# Tuning a nanobody against a DUF2750 domain-containing protein

The surface this nanobody covered on its target, a DUF2750 domain-containing protein, combined an N-terminal helix, neighbouring strands and part of the C-terminal helix. It offered aromatic and aliphatic side chains interspersed with many glutamates. Every structure and outcome here was computed, and none was measured experimentally.

Target sequence: MSQESESYYEGCEERYGAFIDAVAESREVWILVNEGGAFLKIYAEEEDFEYLPVWPDSDSAAQYAQGESGLVPHSVALPEFMKRWVEGLTQDKLEVGVWPGEDGSVWVLSPEELKAELTEVLSGF

Starting nanobody: QVQLQESGGGLVQAGGSLRLSCAASGSPLRHYAVTWYRQAPGKQREWVATMMLGQPIEYASSVEGRFTLSRDNAKNTVYLQMNSLKPEDTAVYYCNLRGPRGDYWGQGTQVTVSS

In silico complex, binder last:
Amino acid sequence: MSQESESYYEGCEERYGAFIDAVAESREVWILVNEGGAFLKIYAEEEDFEYLPVWPDSDSAAQYAQGESGLVPHSVALPEFMKRWVEGLTQDKLEVGVWPGEDGSVWVLSPEELKAELTEVLSGF
Amino acid sequence: QVQLQESGGGLVQAGGSLRLSCAASGSPLRHYAVTWYRQAPGKQREWVATMMLGQPIEYASSVEGRFTLSRDNAKNTVYLQMNSLKPEDTAVYYCNLRGPRGDYWGQGTQVTVSS
Repeated sequence: MSQESESYYEGCEERYGAFIDAVAESREVWILVNEGGAFLKIYAEEEDFEYLPVWPDSDSAAQYAQGESGLVPHSVALPEFMKRWVEGLTQDKLEVGVWPGEDGSVWVLSPEELKAELTEVLSGF
Repeated sequence: QVQLQESGGGLVQAGGSLRLSCAASGSPLRHYAVTWYRQAPGKQREWVATMMLGQPIEYASSVEGRFTLSRDNAKNTVYLQMNSLKPEDTAVYYCNLRGPRGDYWGQGTQVTVSS
């Protein structure tokens, strides 16, 4: 793996791990919403799919929205995310993108895979 | 669980072309950094190319301009198009998927380039 690719990969790995740990402790998942209550989703044009970006806390979500009027952080309680959001995102064919980096790097997974990861971590407490 | 199948290797004369495939089941390839490596007998494994979501595709300098990564989302398959092949490209080629839930390897496909 090239030096540049390795850096992007390490960034995604660190943010993913930190996200999982933070959510397991706080029991909240953060997203961005507009004034109408619609959540932000990102279209990955070359790969032709959409994903819901998620953050471990309000500050991280706000930092991503920096300079975008009308986008504000919104918390989703973990039980609601695991039950209702996972089902809804799956039906809408939306994936989950964990804490997108400033360089555009992001790990994406299915809502069910994220649920499985969080369930595994929570079972260890 | 993710399963990988590599294919497309074979024997080819120098200057020829081959297209390698890495087909995945159990999870979409877009969830992973997809990397091709190669290993010649008695040598260390060498990085060839990487495709990662949101990033430009990167190639080792030894193959840049001759090899091309591409993806077919409908088939959940990544291709390595190898053109202008040289005897030094002879190796077993491995596909690797690296992502949040794990790291997966294929069994490899042999490419042999004769002079």

Numbering runs sequentially along each chain, without an antibody scheme. All mutations were in the binder, each trial building on the best design so far, called the baseline.

## Trial 1: R30F, Q55K, G99F

Versus the starting baseline, R30F, Q55K and G99F together were predicted to bind worse. In CDR1, F30 still touched target F49 and E95 but lost arginine's salt bridge to E95. In CDR2, K55 gave up hydrogen bonds to target Y8 and the D103 backbone. In CDR3, F99 added packing against target W107 and L109 and a backbone hydrogen bond to Y9. The losses may have outweighed those gains, but no mutation was isolated.

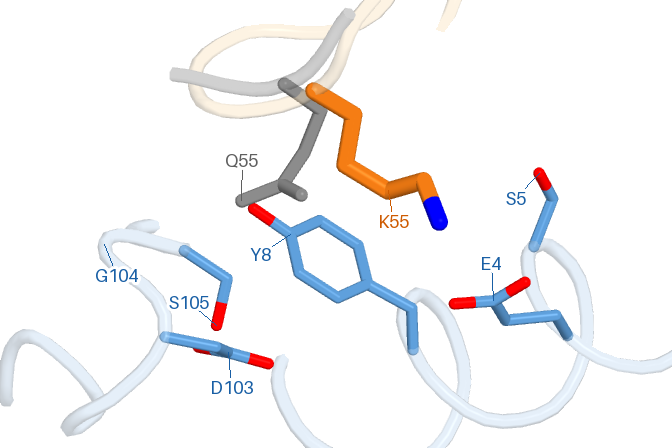
Q55K near target S5, Y8 and D103, with the old side chain gray, the new one orange and target residues blue. Here and below, any dashes link polar atoms that lie close in one sampled model; the text follows the consensus of the predictions, so the two can differ.

## Trial 2: R98K

Against the baseline, the R98K variant won on predicted affinity. This CDR3 position faced the target's N-terminal helix, where arginine had hydrogen-bonded to Y9. Lysine lost that bond but still rested against the ring and formed a salt bridge with target E13, which probably explained the gain. R98K was carried forward.

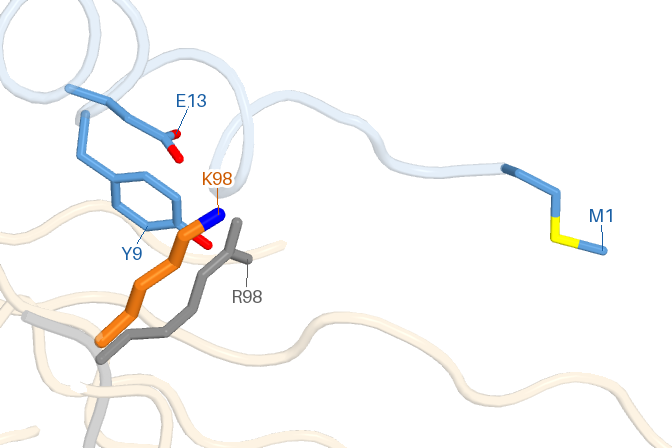
R98K beside target Y9 and E13.

## Trial 3: P100Y

With P100Y, the modelled binder held the target far less firmly. The CDR3 proline had nestled against target Y16, W107 and L109. Tyrosine kept those partners, reached E113 and E117, and hydrogen-bonded to E113, so the contacts did not explain the drop. Removing proline's backbone constraint may have been costly in this particular design.

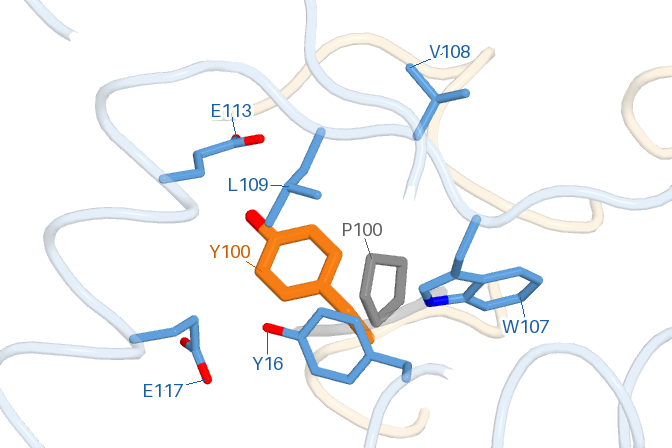
P100Y among target Y16, W107, L109, E113 and E117.

## Trial 4: L53D

With L53D in place, predicted binding was much worse, and the binder could not be positioned reliably. The CDR2 leucine had sat against target F49, V106, V108 and E47. Aspartate would put a negative charge into a largely hydrophobic patch beside a glutamate, a likely mismatch on both grounds.

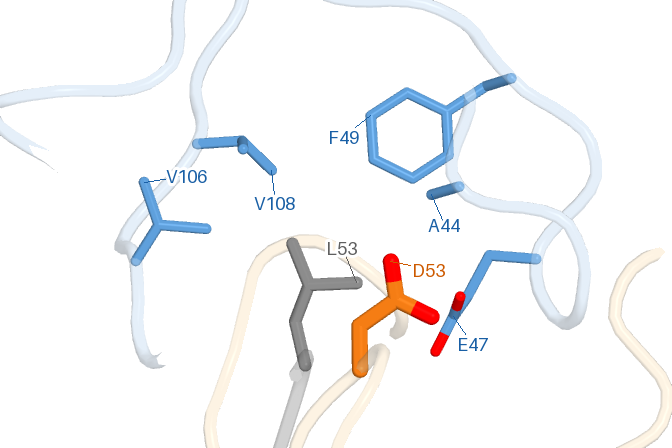
L53D laid onto the earlier design's pose, near target E47, F49, V106 and V108.

## Trial 5: A33V, Q55F, K98R

Relative to the baseline, A33V, Q55F and K98R were predicted to weaken binding. V33 in CDR1 touched target Y9, as alanine had. F55 traded a hydrogen bond to the target's D103 backbone for packing along E4, S5 and Y8, while R98 formed salt bridges with target E6 and E13. The binder also moved, and its L53 left target V106. No single cause stood out.

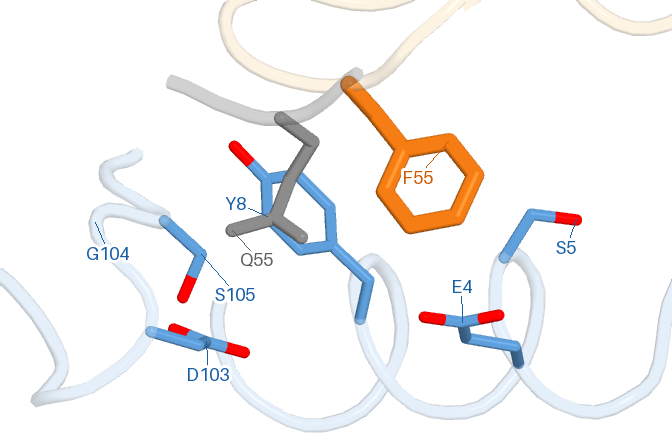
Q55F near target E4, S5, Y8 and D103.

## Trial 6: A33V, K98R

The variant carrying A33V and K98R lost to the baseline on computed affinity. V33 again touched target Y9, and R98 paired with target E6 in place of E13. Binder R101 also lost its salt bridge to target E120. The result matched trial 2's preference for lysine in this setting, though valine's share remained unknown.

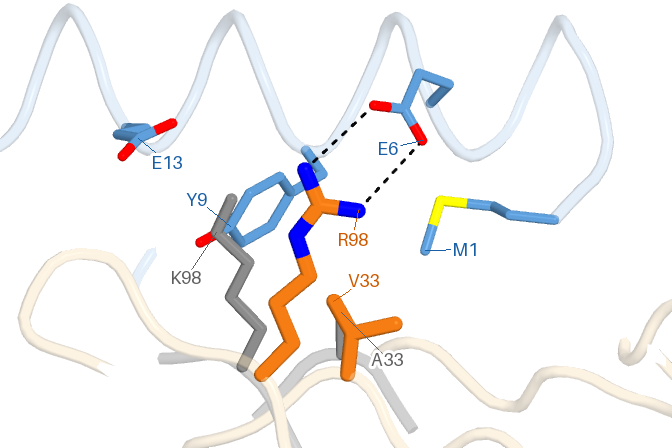
K98R and A33V with target E6, Y9 and E13.

## Trial 7: L53I, E58Y, P100Y

With L53I, E58Y and P100Y, the binder's predicted hold was far weaker. I53 gained a backbone hydrogen bond to target Y8 and kept E47 and V108, but lost F49 and V106. In CDR2, Y58 touched target M1, where glutamate had no consistent partner in this baseline. Y100 again extended to target E113 and E117. P100Y alone had caused a large drop on this baseline, so the other mutations could not be judged.

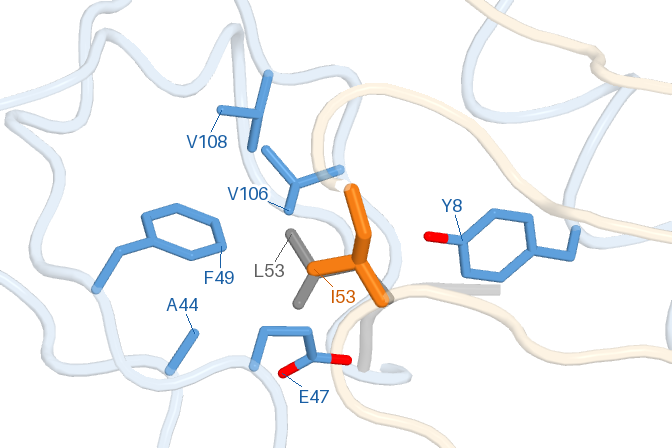
L53I near target Y8, E47, F49, V106 and V108.

## Trial 8: A33P

A33P was expected to make binding much worse, and no dependable complex emerged. Alanine had rested against target Y9. Proline lacks a backbone NH and restricts backbone angles, so it may have distorted the end of CDR1.

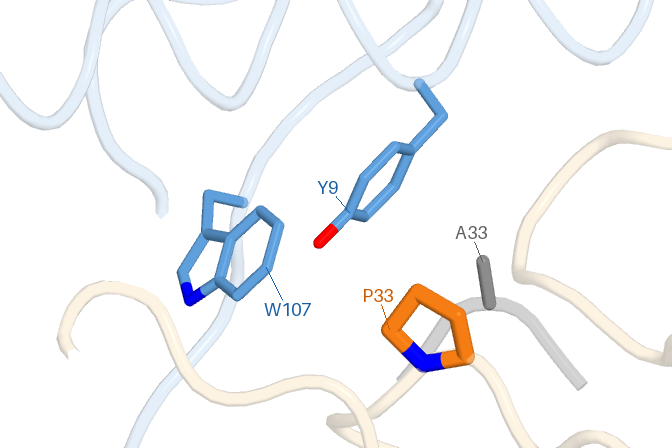
A33P beside target Y9 and W107.

## Trial 9: R101Y

Versus the baseline, R101Y was predicted to bind far worse. The CDR3 arginine had formed salt bridges with E117 and E120 on the target's C-terminal helix. Tyrosine still touched target L109 and E113 and hydrogen-bonded to the E113 backbone, but it had no charge to offer. This acidic helix apparently favored a positive partner.

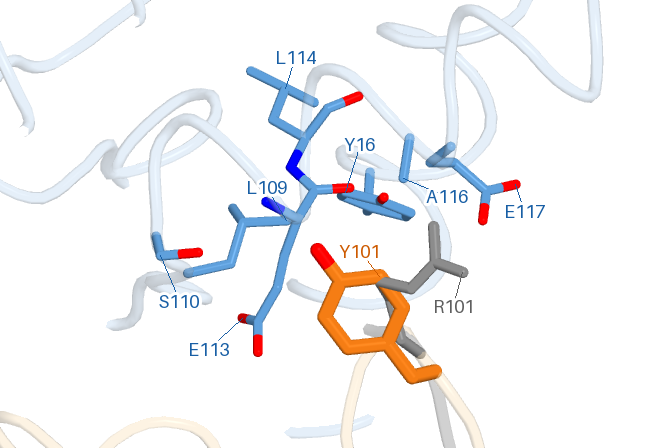
R101Y near target L109, E113 and E117.

## Trial 10: M52I, G54F, Q55I

The M52I, G54F and Q55I variant lost on predicted affinity. Within CDR2, M52 had spanned target Y8, Y9 and C12, whereas I52 met only S5 and Y8. Glycine 54 had hardly engaged the target, but F54 reached A44, E47, F49, Y51 and V106. I55 leaned on target Y8 and lost the hydrogen bond to the D103 backbone. The binder settled differently, and the three contributions could not be separated.

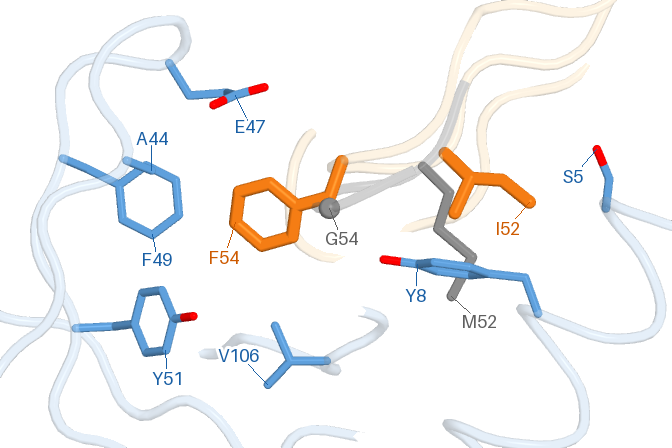
G54F and M52I with target S5, Y8, A44, F49 and V106.

## Trial 11: L53V

With L53V, the modelled binder held the target about as firmly. The shorter side chain lost target V108 but retained E47, F49 and V106. Set beside L53D, this suggested that hydrophobic character mattered more here than exact length. The baseline kept leucine.

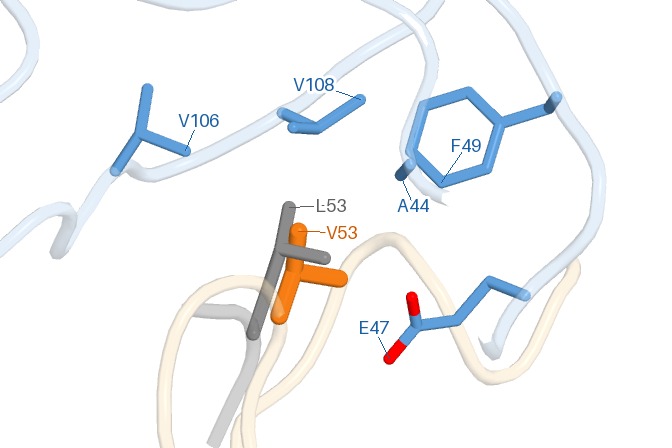
L53V against target E47, F49, V106 and V108.

## Trial 12: H31R

With H31R in place, binding was predicted to be far worse. The CDR1 histidine had hydrogen-bonded to target E95 and E113 while lying against V108, L109 and S110. Arginine formed salt bridges with both glutamates and kept the latter packing, so the contacts left the loss unexplained. Perhaps a compact ring fitted better than a long, flexible side chain.

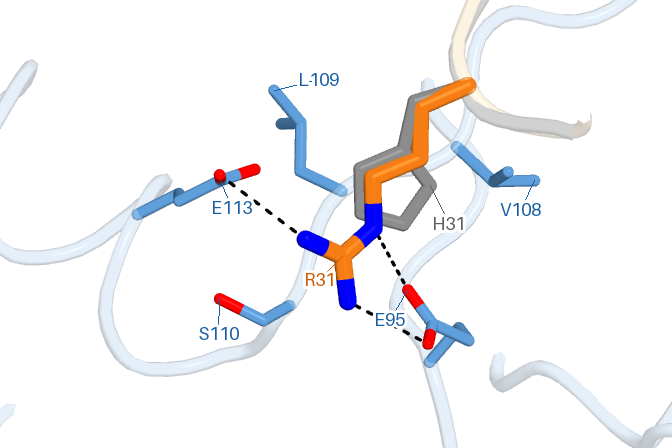
H31R among target E95, V108, L109, S110 and E113.

## Trial 13: H31R, M52E, P100L

Compared with the baseline, H31R, M52E and P100L gave much worse predicted binding, with no trustworthy placement of the binder. H31R had already been costly alone. M52E introduced a negative charge where methionine had lain against target Y8, Y9 and C12, and P100L removed the ring beside target Y16 and W107. Either could have added to the loss.

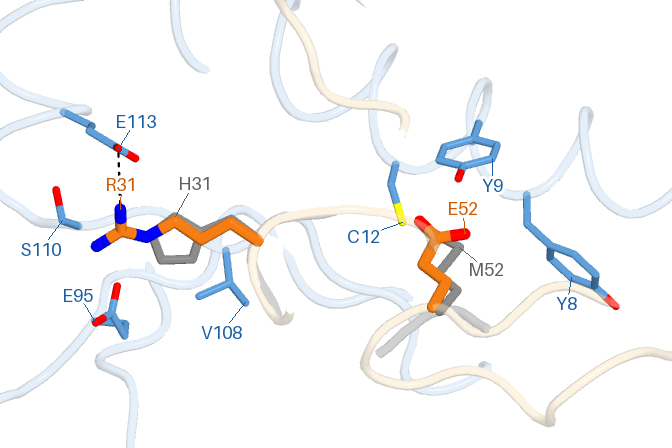
H31R and M52E near target Y8, Y9, E95 and E113.

## Trial 14: H31F, M52L, Q55R

The variant with H31F, M52L and Q55R fell behind the baseline on computed affinity. F31 lay against target F49, E95, V108 and L109 but could not reproduce histidine's hydrogen bonds. L52 kept target Y8 and Y9 and swapped C12 for S5. R55 exchanged the bond to the target's D103 backbone for a salt bridge with E4. Binder R30 and R71 also lost their salt bridges to target E95 and E47, so the cost may have been spread widely.

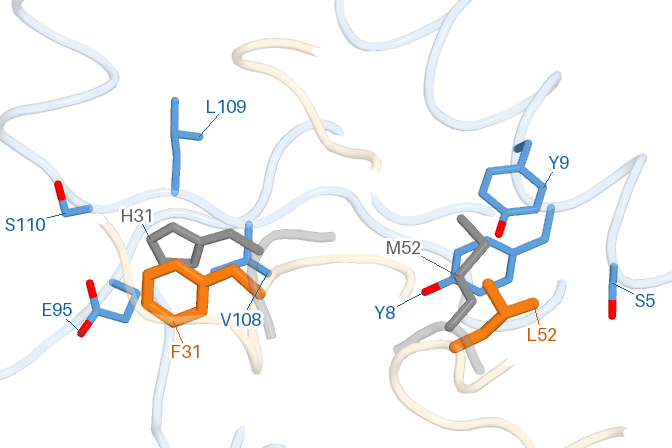
H31F and M52L with target Y8, Y9, E95, V108 and L109.

## Trial 15: S27T, L53G, G99P

With S27T, L53G and G99P, the predicted grip was far weaker and the binding mode uncertain. S27 in CDR1 and G99 in CDR3 had only grazed target E113 and W107, respectively. L53G removed the side chain covering target F49, V106 and V108, making it an obvious suspect, although proline could also have reshaped CDR3.

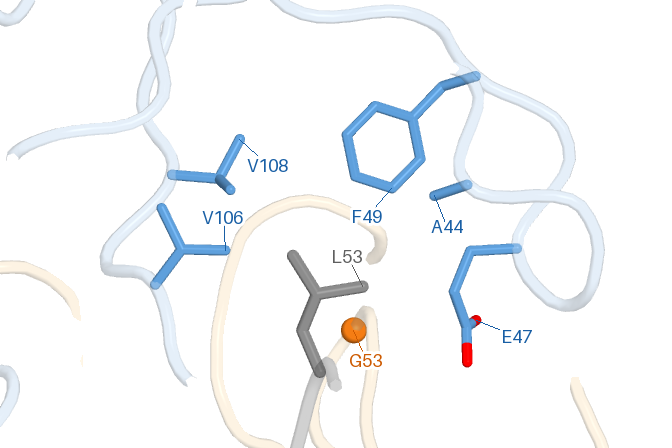
L53G near target E47, F49, V106 and V108.

## Trial 16: R30S, A33G, T50I

R30S, A33G and T50I left expected binding about the same. S30 still touched target F49 but lost the salt bridge to E95, G33 scarcely reached target Y9, and I50 in CDR2 made closer contact with target S5. Binder H31 lost its hydrogen bonds to target E95 and E113, while S27 gained one to E113. These polar links therefore seemed at least partly replaceable. The baseline was unchanged.

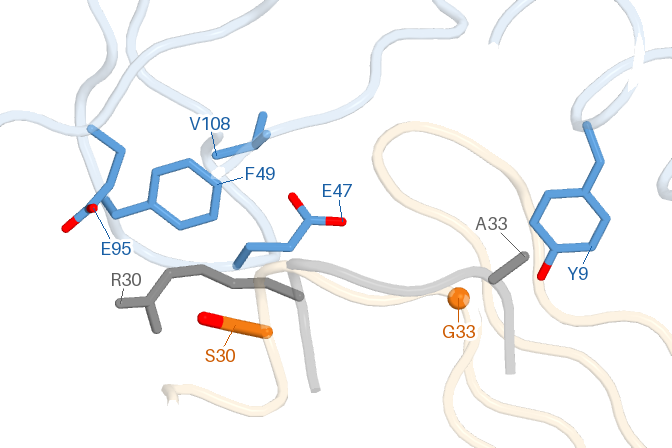
R30S and A33G near target Y9, F49 and E95.

## Trial 17: A33V, G54F

Versus the baseline, A33V with G54F was predicted to bind better. V33 touched target W107 as well as Y9, and F54 covered target A44, F49 and V106, adding hydrophobic packing that glycine could not supply. The binder repositioned, with its L53 leaving target V106 and its S27 and E58 hydrogen-bonding to target E113 and the S2 backbone.

Both mutations had appeared in losing combinations, so their value probably depended on their companions. Unlike trial 10, this variant retained M52 and Q55. Neither mutation was tested alone, and both were carried forward.

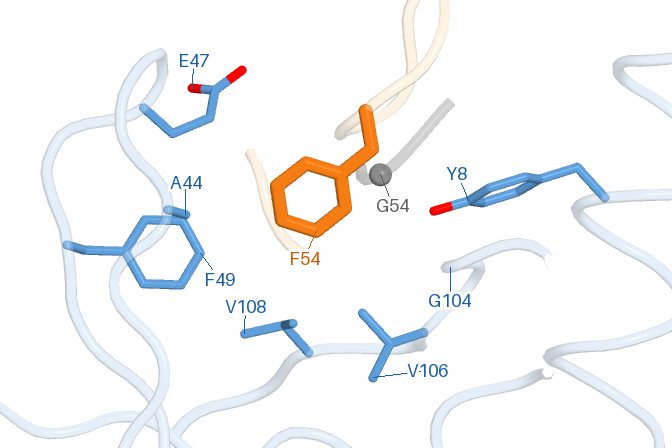
G54F against target A44, F49 and V106.

## Trial 18: L29V, K98R, P100Y

Against the updated baseline, the L29V, K98R and P100Y variant won on predicted affinity. Position 29 in CDR1 had no lasting target contact before or after. R98 stayed against target Y9 and added a salt bridge to E6, whereas lysine had no salt bridge in this baseline. Y100 kept target Y16 and W107 and extended to E13, G17 and E117.

In trials 3 and 7, tyrosine had instead lain toward target L109 and E113. The repositioned binder may have given the ring a better seat, though none of the three mutations could be credited individually. All were kept.

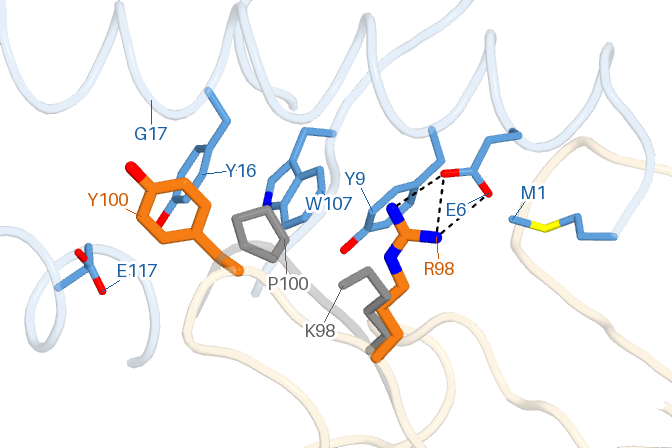
P100Y and K98R with target E6, Y9, Y16, G17, W107 and E117.

## The resulting design

Trial 18 gave the best design overall, with a confidently modelled interface and far better predicted binding than the start. It carried L29V, A33V, G54F and P100Y, with position 98 back at arginine.

Final nanobody: QVQLQESGGGLVQAGGSLRLSCAASGSPVRHYVVTWYRQAPGKQREWVATMMLFQPIEYASSVEGRFTLSRDNAKNTVYLQMNSLKPEDTAVYYCNLRGYRGDYWGQGTQVTVSS

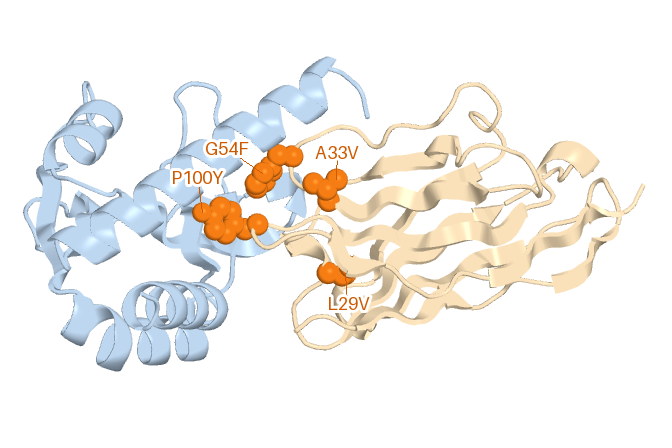
The final complex, with the target pale blue, the binder pale orange and side chains differing from the start as orange spheres.

## What this target wants from a binder

The predictions favored hydrophobic cover over target A44, F49, V106 and V108. That meant leucine or valine at binder position 53, and F54 when paired with V33. Along the target's N-terminal helix, they favored keeping M52 and Q55, although replacements there were only tested in combinations.

On the acidic parts of the target, they favored binder H31 between E95 and E113, R101 facing E117, and lysine or arginine at 98 near E13 or E6. The choice at 98 depended on context, as did the one at 100, where tyrosine against target Y16 and W107 was favored only alongside V29, V33, F54 and R98.

The predictions argued against aspartate at binder position 53, proline at 33, arginine at 31 and trading R101's charge for tyrosine. Extra contacts or salt bridges alone did not reliably improve predicted binding, so each side chain needed judging alongside its neighbours.